# Fitting a helical minibinder to nucleoside 2-deoxyribosyltransferase

This site on nucleoside 2-deoxyribosyltransferase posed a mixed chemical problem. Its helices carried nonpolar and aromatic side chains alongside glycines, which leave the backbone exposed, as well as charged residues and an adjoining polar loop. A binder must displace water from such a surface without stranding polar groups that need partners.

Target sequence: MMKFFVSGKVGVEGDVRAAMKALRAAGHEITFDWTTIDHLRPYDENAAASREAAVKESRGVKDADVLIVLSHDRGVGMYVELGIAIGSGVPVRVVTNVESRTMFFHHPLVKKVDSLEEILKEFEK

Starting sequence of the 63-residue binder: SDKEIYEYAYKLFKQDFKEILEELLQEMANNDGDDDEEEEELQELLEGFKEGETVFKIIIEAA

Modelled complex:
């Protein structure tokens, strides 16, 4: 049993939920399900709730055994999670075929994989 | 400590943003600024940095 945080952008929450379901079905735990956060955009207009969500998300990443990044695009939301994971010594698995501008994809803790199935197989016990 | 972890993560976040921004600006200069995709990417990058900076300030203060 391992603890995972699954990162993805708003707009692909279905993929994030599917990944969390698959991880739970394999006997793993999710540290924080950010897809359950109520509609907080615009964040400036929801400052108190946004503050609470930011703390929960950052703790979710810090406390994870592995950070999973499902897709990378030009958004920078995952860069916060990547920075926290790297700073905390948390291994990262990136599920994408997307070329990346971020130097973090070359960090020793970060490993690119072809699919969620590779992650499930790697941590199967 | 949590605060030290988040401060280090913020430092890395800023370094990554600077490098990505510099690369993007170089590409835009080489293309004479006619590529709408690059301009959209710049706006997303700037907004994302502002949001990330806000998140880091929040979690560092709370730690």
């Amino acid at each position: 049993m391992m603890k995972f945080f699954v990162s993805g952008k708003v707009g692909v929450e279905g993929d994030v939920r599917a990944a969390m379901k698959a991880l739970r079905a394999a006997g793993h735990e999710i540290t924080f399900d950010w897809t359950t956060i109520d509609h907080l955009r615009p964040y400036d207009e929801n400052a108190a709730a946004s503050r609470e969500a930011a703390v929960k998300e950052s703790r979710g990443v810090k406390d994870a055994d592995v950070l999973i990044v499902l897709s990378h695009d030009r958004g920078v939301g995952m860069y916060v999670e990547l920075g926290i994971a790297i700073g905390s010594g948390v291994p990262v698995r990136v599920v994408t075929n997307v070329e990346s501008r971020t130097m973090f994809f070359h960090h020793p803790l970060v490993k690119k994989v072809d699919s969620l199935e590779e992650i499930l197989k790697e941590f199967e016990k | 400590s949590d605060k030290e972890i988040y401060e280090y993560a913020y430092k890395l976040f800023k370094q990554d943003f600077k490098e990505i921004l510099e690369e993007l600006l170089q590409e835009m200069a080489n293309n004479d600024g006619d590529d709408d995709e690059e301009e959209e990417e710049l706006q997303e990058l700037l907004e994302g940095f502002k949001e990330g900076e806000t998140v880091f300030k929040i979690i560092i203060e709370a730690a």

All structures and binding effects described here were computed from models of the interface, not measured. Each step mutated the best design so far, and every mutation refers to the binder.

## Step 1: Asp2Glu, Glu27Arg and Phe49Asn

With Asp2Glu and Glu27Arg in helix 1 and Phe49Asn in helix 2, the binder was predicted to bind more weakly. These lengthened an acid, reversed a charge and replaced a ring with an amide. Neither this variant nor the start could be placed reliably on the target, so contacts could not explain the loss.

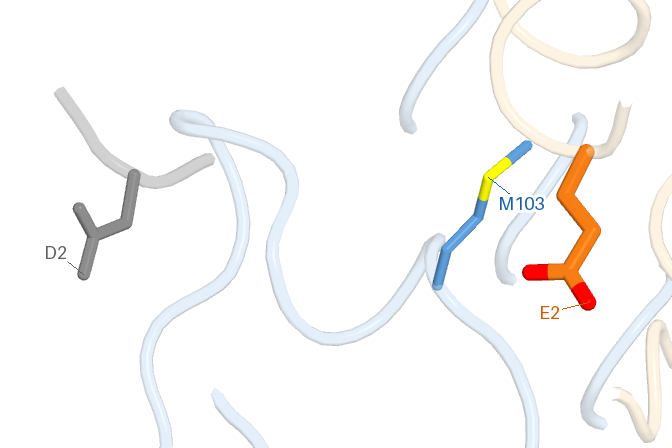
Asp2Glu near target Met103, with the old binder overlaid on the new pose (old side chain gray, new orange, target blue). Dashes in these pictures mark polar contacts in a single prediction; the description keeps to bonds found in a majority of the models.

## Step 2: Ile20Val, Glu37Asp and Ile58Val

Ile20Val, Glu37Asp and Ile58Val, each removing one carbon, left predicted binding about the same. In the model, Val20 lay against target Arg101 and Val58 against target Arg51, while Asp37 had no lasting partner. The starting design was retained.

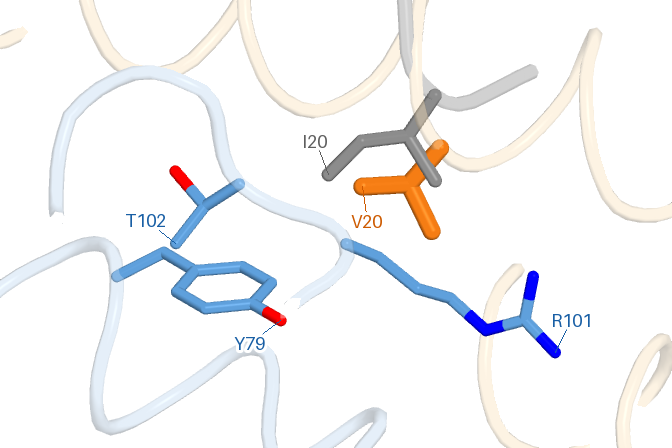
Ile20Val beside target Tyr79, Arg101 and Thr102.

## Step 3: Ala9Ser and Leu12Ile

Ala9Ser and Leu12Ile together weakened predicted binding. They added a hydroxyl to helix 1 and moved a branch closer to its backbone, but the binder's placement remained too uncertain to interpret.

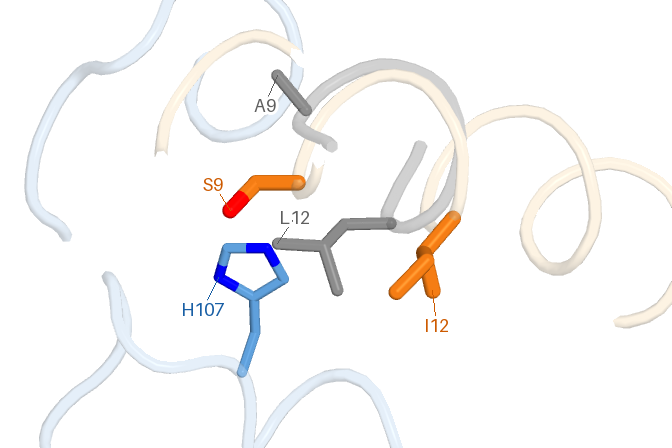
Ala9Ser and Leu12Ile near target His107, with the old binder overlaid on the new pose.

## Step 4: Phe56Tyr and Ala62Gly

The helix 2 pair Phe56Tyr and Ala62Gly was also predicted to weaken binding. Tyrosine makes the ring more polar and glycine tends to loosen helices, but without a dependable complex, neither could be identified as the cause.

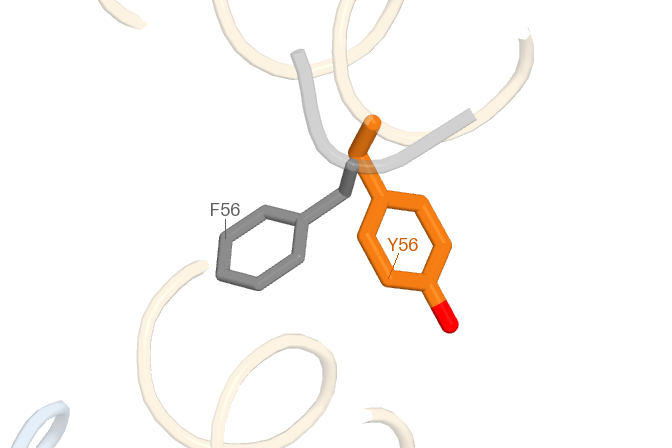
Phe56Tyr, with the old binder overlaid on the new pose and no target residue close enough to draw.

## Step 5: Asp16Leu, Glu41Asp and Gly52Phe

Predicted binding hardly changed with Asp16Leu, Glu41Asp and Gly52Phe. Each helix gained a bulky nonpolar side chain, yet the extra greasy surface did not produce a well-defined complex.

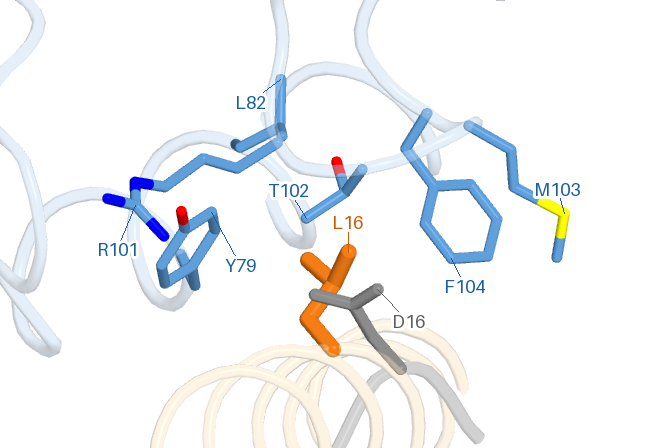
Asp16Leu among target Tyr79, Leu82, Arg101, Thr102, Met103 and Phe104.

## Step 6: Ile5Thr, Glu27Trp and Ile59Phe

A variant carrying Ile5Thr, Glu27Trp and Ile59Phe was predicted to bind more weakly. It added a hydroxyl early in helix 1 and an aromatic side chain to each helix. Its docking stayed unresolved, and the start remained the best design so far.

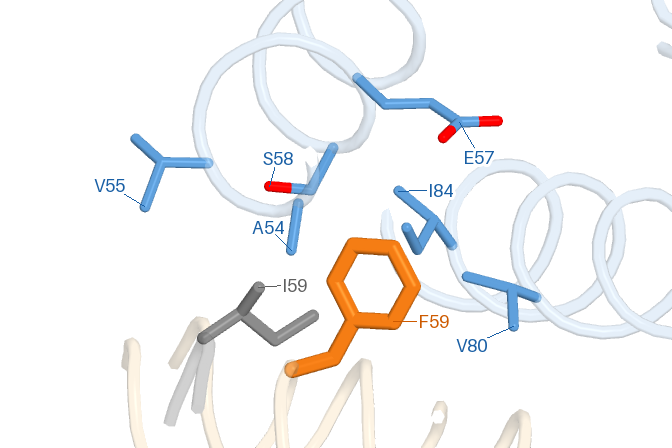
Ile59Phe near target Ala54, Val55, Glu57, Ser58, Val80 and Ile84.

## Step 7: Ile5Thr, Leu12Ile and Asp16Ile

With Ile5Thr, Leu12Ile and Asp16Ile, the binder was predicted to bind far more tightly, and all three were carried forward. Helix 1 now had a definite seat. Thr5 met target Gly87 and Ser88, Ile12 covered target Gly83, Ile86 and Phe104, and Ile16 nestled among target Tyr79, Leu82, Thr102 and Phe104.

Burying aspartate in that largely nonpolar patch would probably be costly. However, leucine had not sufficed in step 5, so shape or the accompanying mutations presumably mattered too. Only Asp16Ile had not been tried before, but no variant isolated it.

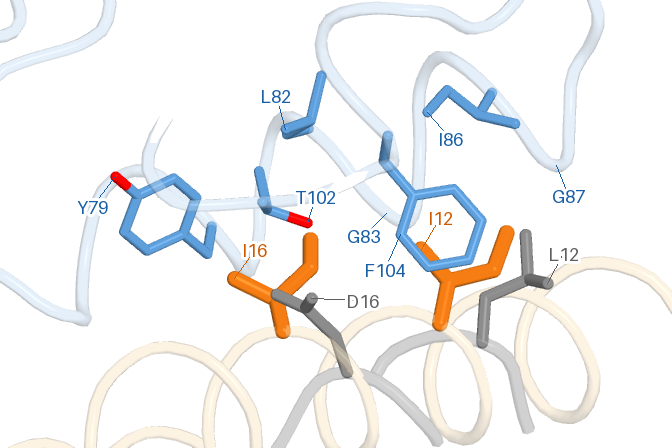
Asp16Ile and Leu12Ile with target Tyr79, Leu82, Gly83, Ile86, Gly87, Thr102 and Phe104.

## Step 8: Tyr6Asn and Ile16Ser

Tyr6Asn and Ile16Ser made predicted binding far weaker and were discarded. Tyr6 had rested on target Ser58, Lys62 and Ile84, and Ile16 had occupied the patch around target Leu82. With smaller, polar replacements, the binder lost its defined placement, plausibly because helix 1 offered too little nonpolar surface.

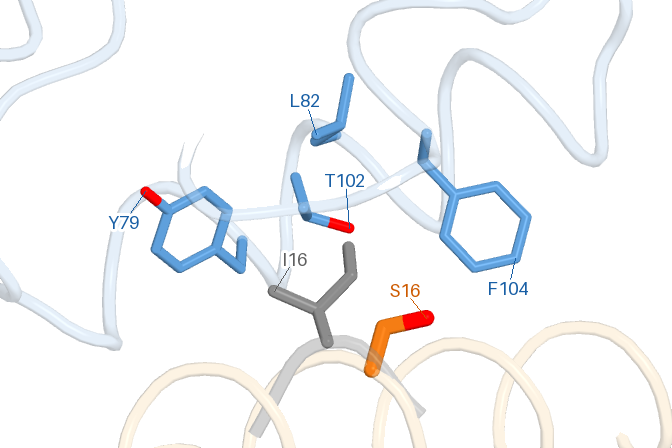
Ile16Ser overlaid on the earlier design's pose, with target Tyr79, Leu82, Thr102 and Phe104.

## Step 9: Tyr8Lys, Ala9Ser and Phe17Met

Tighter binding was predicted for Tyr8Lys, Ala9Ser and Phe17Met, which joined the best design so far. Lys8 touched target Gly87, as the tyrosine had. Ser9 kept alanine's contact with target Ile84 and hydrogen-bonded to the backbone of target Gly83. Where Phe17 had only grazed target Val76, the flexible Met17 settled against both Val76 and Tyr79.

Thr5 also reached target Lys62, although Tyr6 left target Ile84, and Ile20 and Leu24 left target Arg74. The hydrogen bond and the methionine's fit may both have helped. Ala9Ser had been part of a loss in step 3, suggesting that any benefit required an already seated helix.

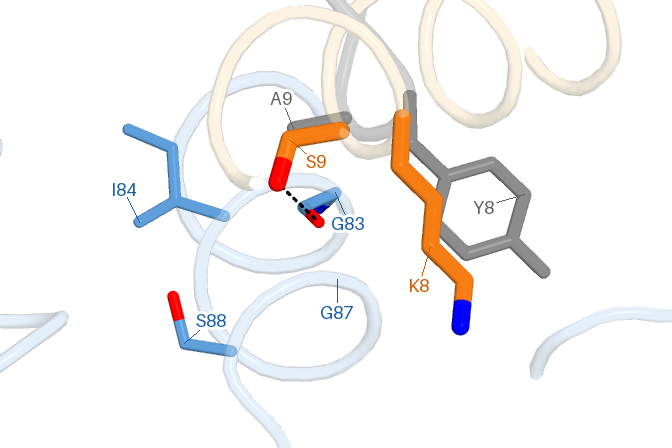
Ala9Ser and Tyr8Lys beside target Gly83, Ile84, Gly87 and Ser88.

## Step 10: Phe13Met and Glu19Asp

The Phe13Met and Glu19Asp variant was predicted to bind far more weakly. In the middle of helix 1, Phe13 had spanned target Val76, Tyr79 and Val80, whereas methionine reached only Val80. Asp19 kept the hydrogen bond to target Thr102 but lost glutamate's packing and backbone hydrogen bond with target Met103. Less breadth at 13, less reach at 19, or both could explain the drop.

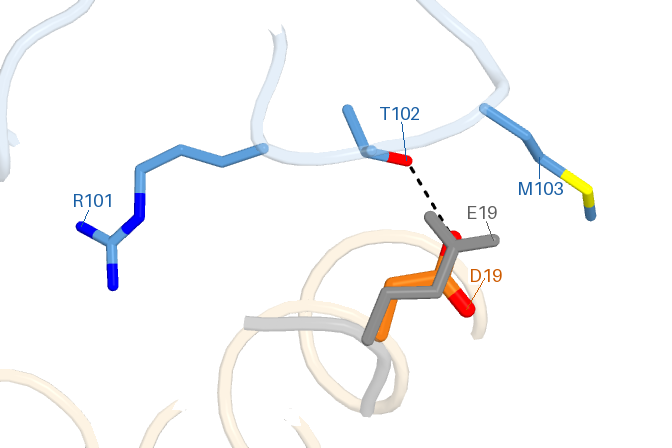
Glu19Asp with target Arg101, Thr102 and Met103.

## Step 11: Glu19Asp, Phe56Arg and Ile58Asp

Combining Glu19Asp with Phe56Arg and Ile58Asp also weakened predicted binding greatly, and no reliable complex emerged. On helix 2, Phe56 had covered target Val80 and Ile84, and Ile58 had leaned on target Arg51. Arginine's charge probably suited that nonpolar patch poorly, though the other mutations may have shared the blame.

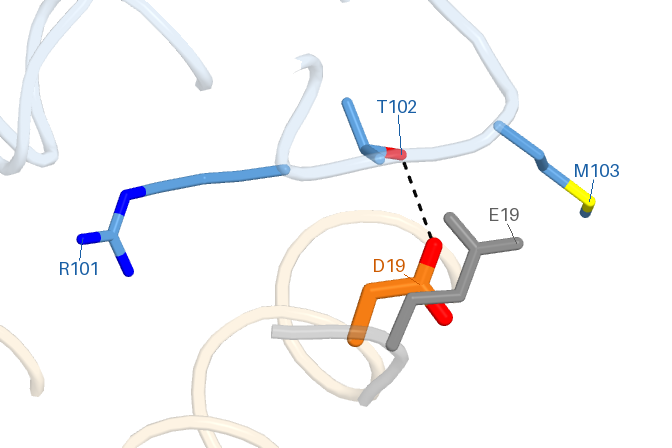
Glu19Asp in this variant, near target Arg101, Thr102 and Met103.

## Step 12: Ser9Leu, Ile16Ala and Glu27Arg

Much weaker binding was predicted for Ser9Leu, Ile16Ala and Glu27Arg, again without a trustworthy placement. Leucine could not reproduce serine's hydrogen bond to target Gly83 and may have been too bulky, while alanine probably underfilled Ile16's space. Glu27 had held no consistent target contact to lose.

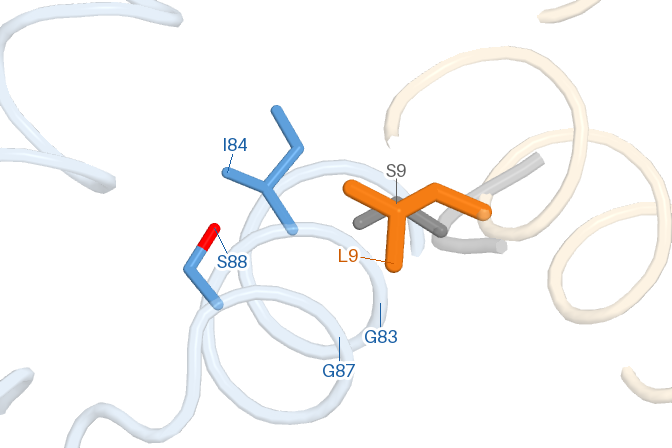
Ser9Leu near target Gly83, Ile84, Gly87 and Ser88.

## Step 13: Phe13Leu, Met17Phe and Ile58Ala

After Phe13Leu, Met17Phe and Ile58Ala, the binder was predicted to bind far more weakly. Leu13 held target Tyr79 and Val80 but missed Val76, and the restored Phe17 kept none of methionine's steady contacts. Ala58 still met target Arg51. Elsewhere, Tyr6 lost target Ser58 and Ile16 lost target Leu82. As in step 10, poorer coverage around target Val76 was a plausible contributor.

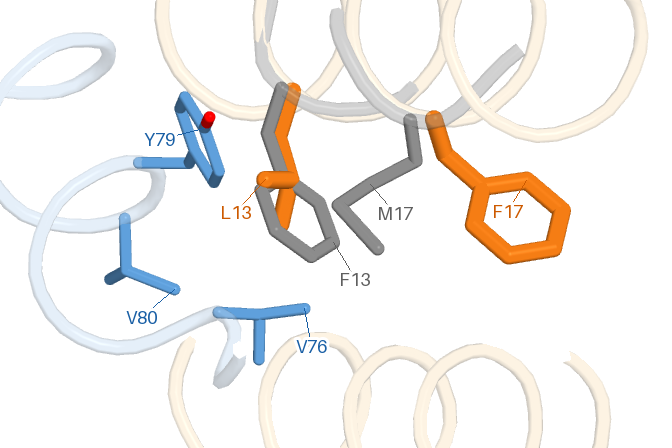
Phe13Leu and Met17Phe with target Val76, Tyr79 and Val80.

## Step 14: Ile20Val and Glu23Phe

Ile20Val and Glu23Phe, late in helix 1, tightened predicted binding, and both were kept. Val20 preserved isoleucine's contacts with target Tyr79 and Arg101 and added Thr102. Phe23 exchanged glutamate's salt bridge to target Arg101 for packing against Glu99 and Arg101.

Charged side chains also offer carbon surface, so an aromatic ring may suit this loop. Ile20Val had appeared in the neutral step 2, but on a different background, leaving each mutation's share unknown.

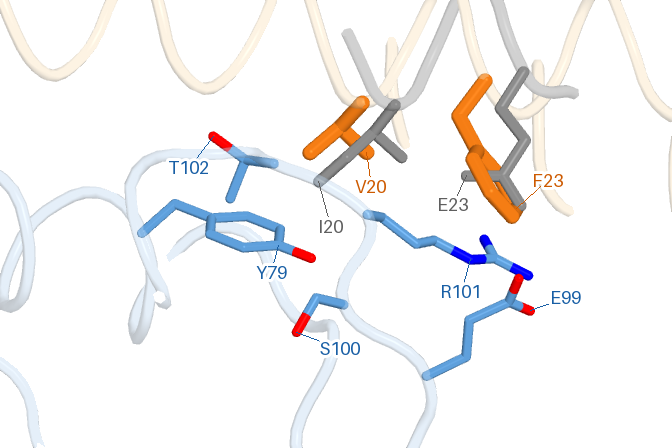
Ile20Val and Glu23Phe beside target Tyr79, Glu99, Ser100, Arg101 and Thr102.

## Step 15: Glu39Lys, Phe49Val and Val55Ile

Glu39Lys, Phe49Val and Val55Ile, all in helix 2, made little difference to predicted binding and were not adopted. Before and after, binder position 39 had no stable partner, 49 only brushed target Val76, and 55 rested on target Ala54. A new salt bridge between binder Glu44 and target Arg74 brought no evident net gain.

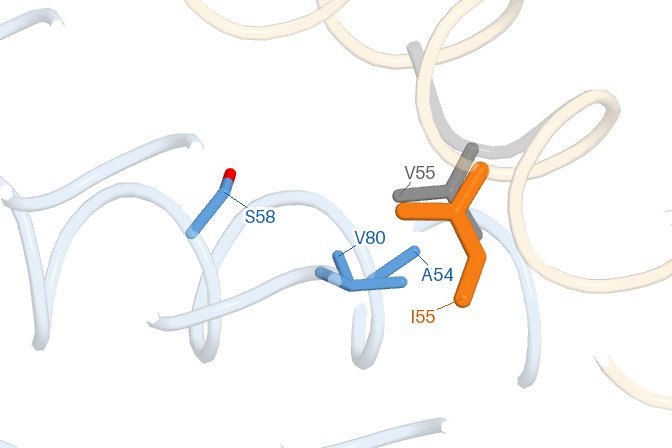
Val55Ile near target Ala54, Ser58 and Val80.

## Step 16: Ile12Val, Ile16Val and Phe56Trp

Predicted binding became far weaker with Ile12Val, Ile16Val and Phe56Trp. Val12 and Trp56 retained their predecessors' partners, but Val16 no longer reached target Leu82. Lys8, Val20 and Val55 of the binder lost target Gly87, Thr102 and Ala54, respectively, while Tyr6 regained target Ile84. Smaller side chains on one helix and a larger ring on the other may have shifted the whole fit.

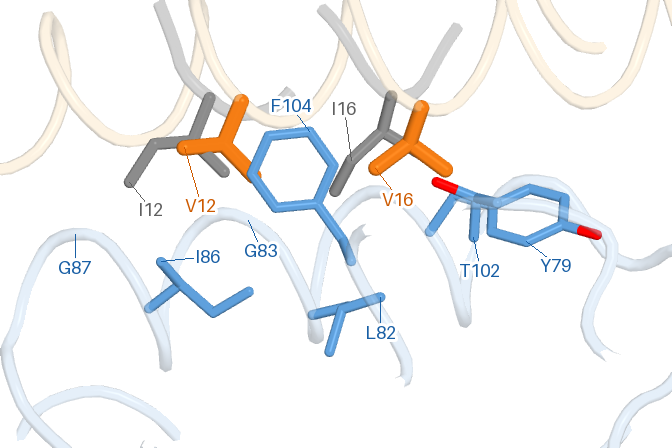
Ile16Val and Ile12Val with target Tyr79, Leu82, Gly83, Ile86, Gly87, Thr102 and Phe104.

## Step 17: Tyr6Gln, Phe23Leu and Val55Leu

With Tyr6Gln, Phe23Leu and Val55Leu, the binder was predicted to bind more weakly. Tyr6 had pressed against target Ser58 and Lys62, whereas glutamine only skimmed Lys62, Ile84 and Ser88. Leu23 kept target Arg101 but lost Glu99, and Leu55 scarcely reached target Ala54. Asp2 and Thr5 also lost packing against target Lys62, as did Val20 against target Thr102, suggesting a general loosening.

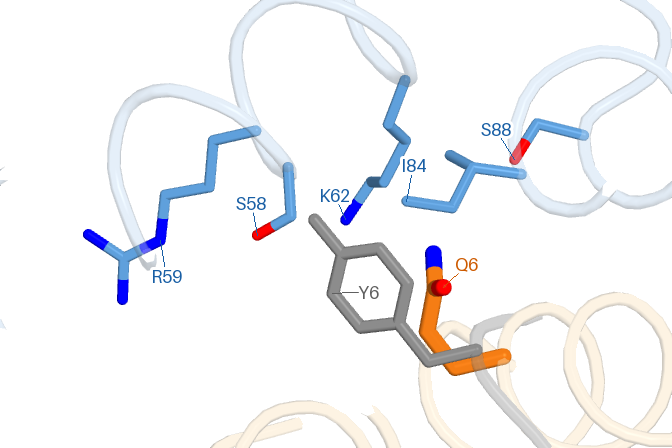
Tyr6Gln near target Ser58, Arg59, Lys62, Ile84 and Ser88.

## The resulting design

The best design overall came from step 14 and was predicted to bind far more tightly than the start, with a confidently modelled interface. It carried Ile5Thr, Tyr8Lys, Ala9Ser, Leu12Ile, Asp16Ile, Phe17Met, Ile20Val and Glu23Phe.

Final sequence: SDKETYEKSYKIFKQIMKEVLEFLLQEMANNDGDDDEEEEELQELLEGFKEGETVFKIIIEAA

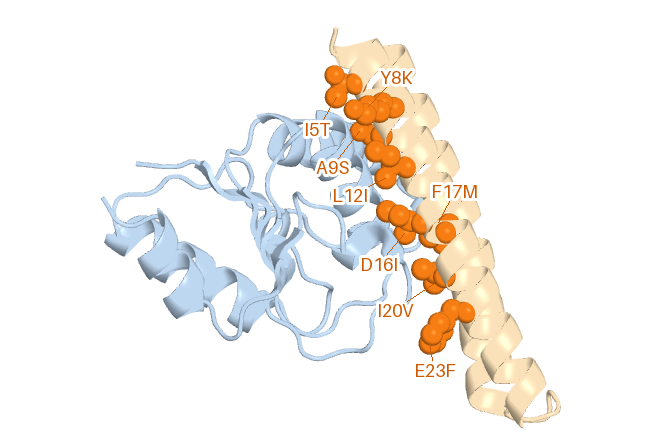
The whole final complex, with the target pale blue, the binder pale orange and side chains that differ from the start as orange spheres.

## What this target wants from a binder

The predictions favored a nonpolar face on helix 1: isoleucines at 12 and 16 near target Phe104, and phenylalanine at 13 and methionine at 17 over target Val76 and Tyr79. Beside these, they favored polar side chains that reached the target's backbone, namely a small serine at 9 for Gly83 and a longer glutamate at 19 for Met103.

At the ends of this face, the favored design set Tyr6 against target Ser58 and Lys62, and Val20 and Phe23 against the target's Arg101 loop. Helix 2 contributed Phe56 over target Val80 and Ile84.

Because mutations always came in groups, these preferences remain inferences. The predictions argued against small or polar residues at binder position 16, bulk at 9, a shorter acid at 19, removal of the rings at 6, 13 or 23, and a charge or larger ring at 56.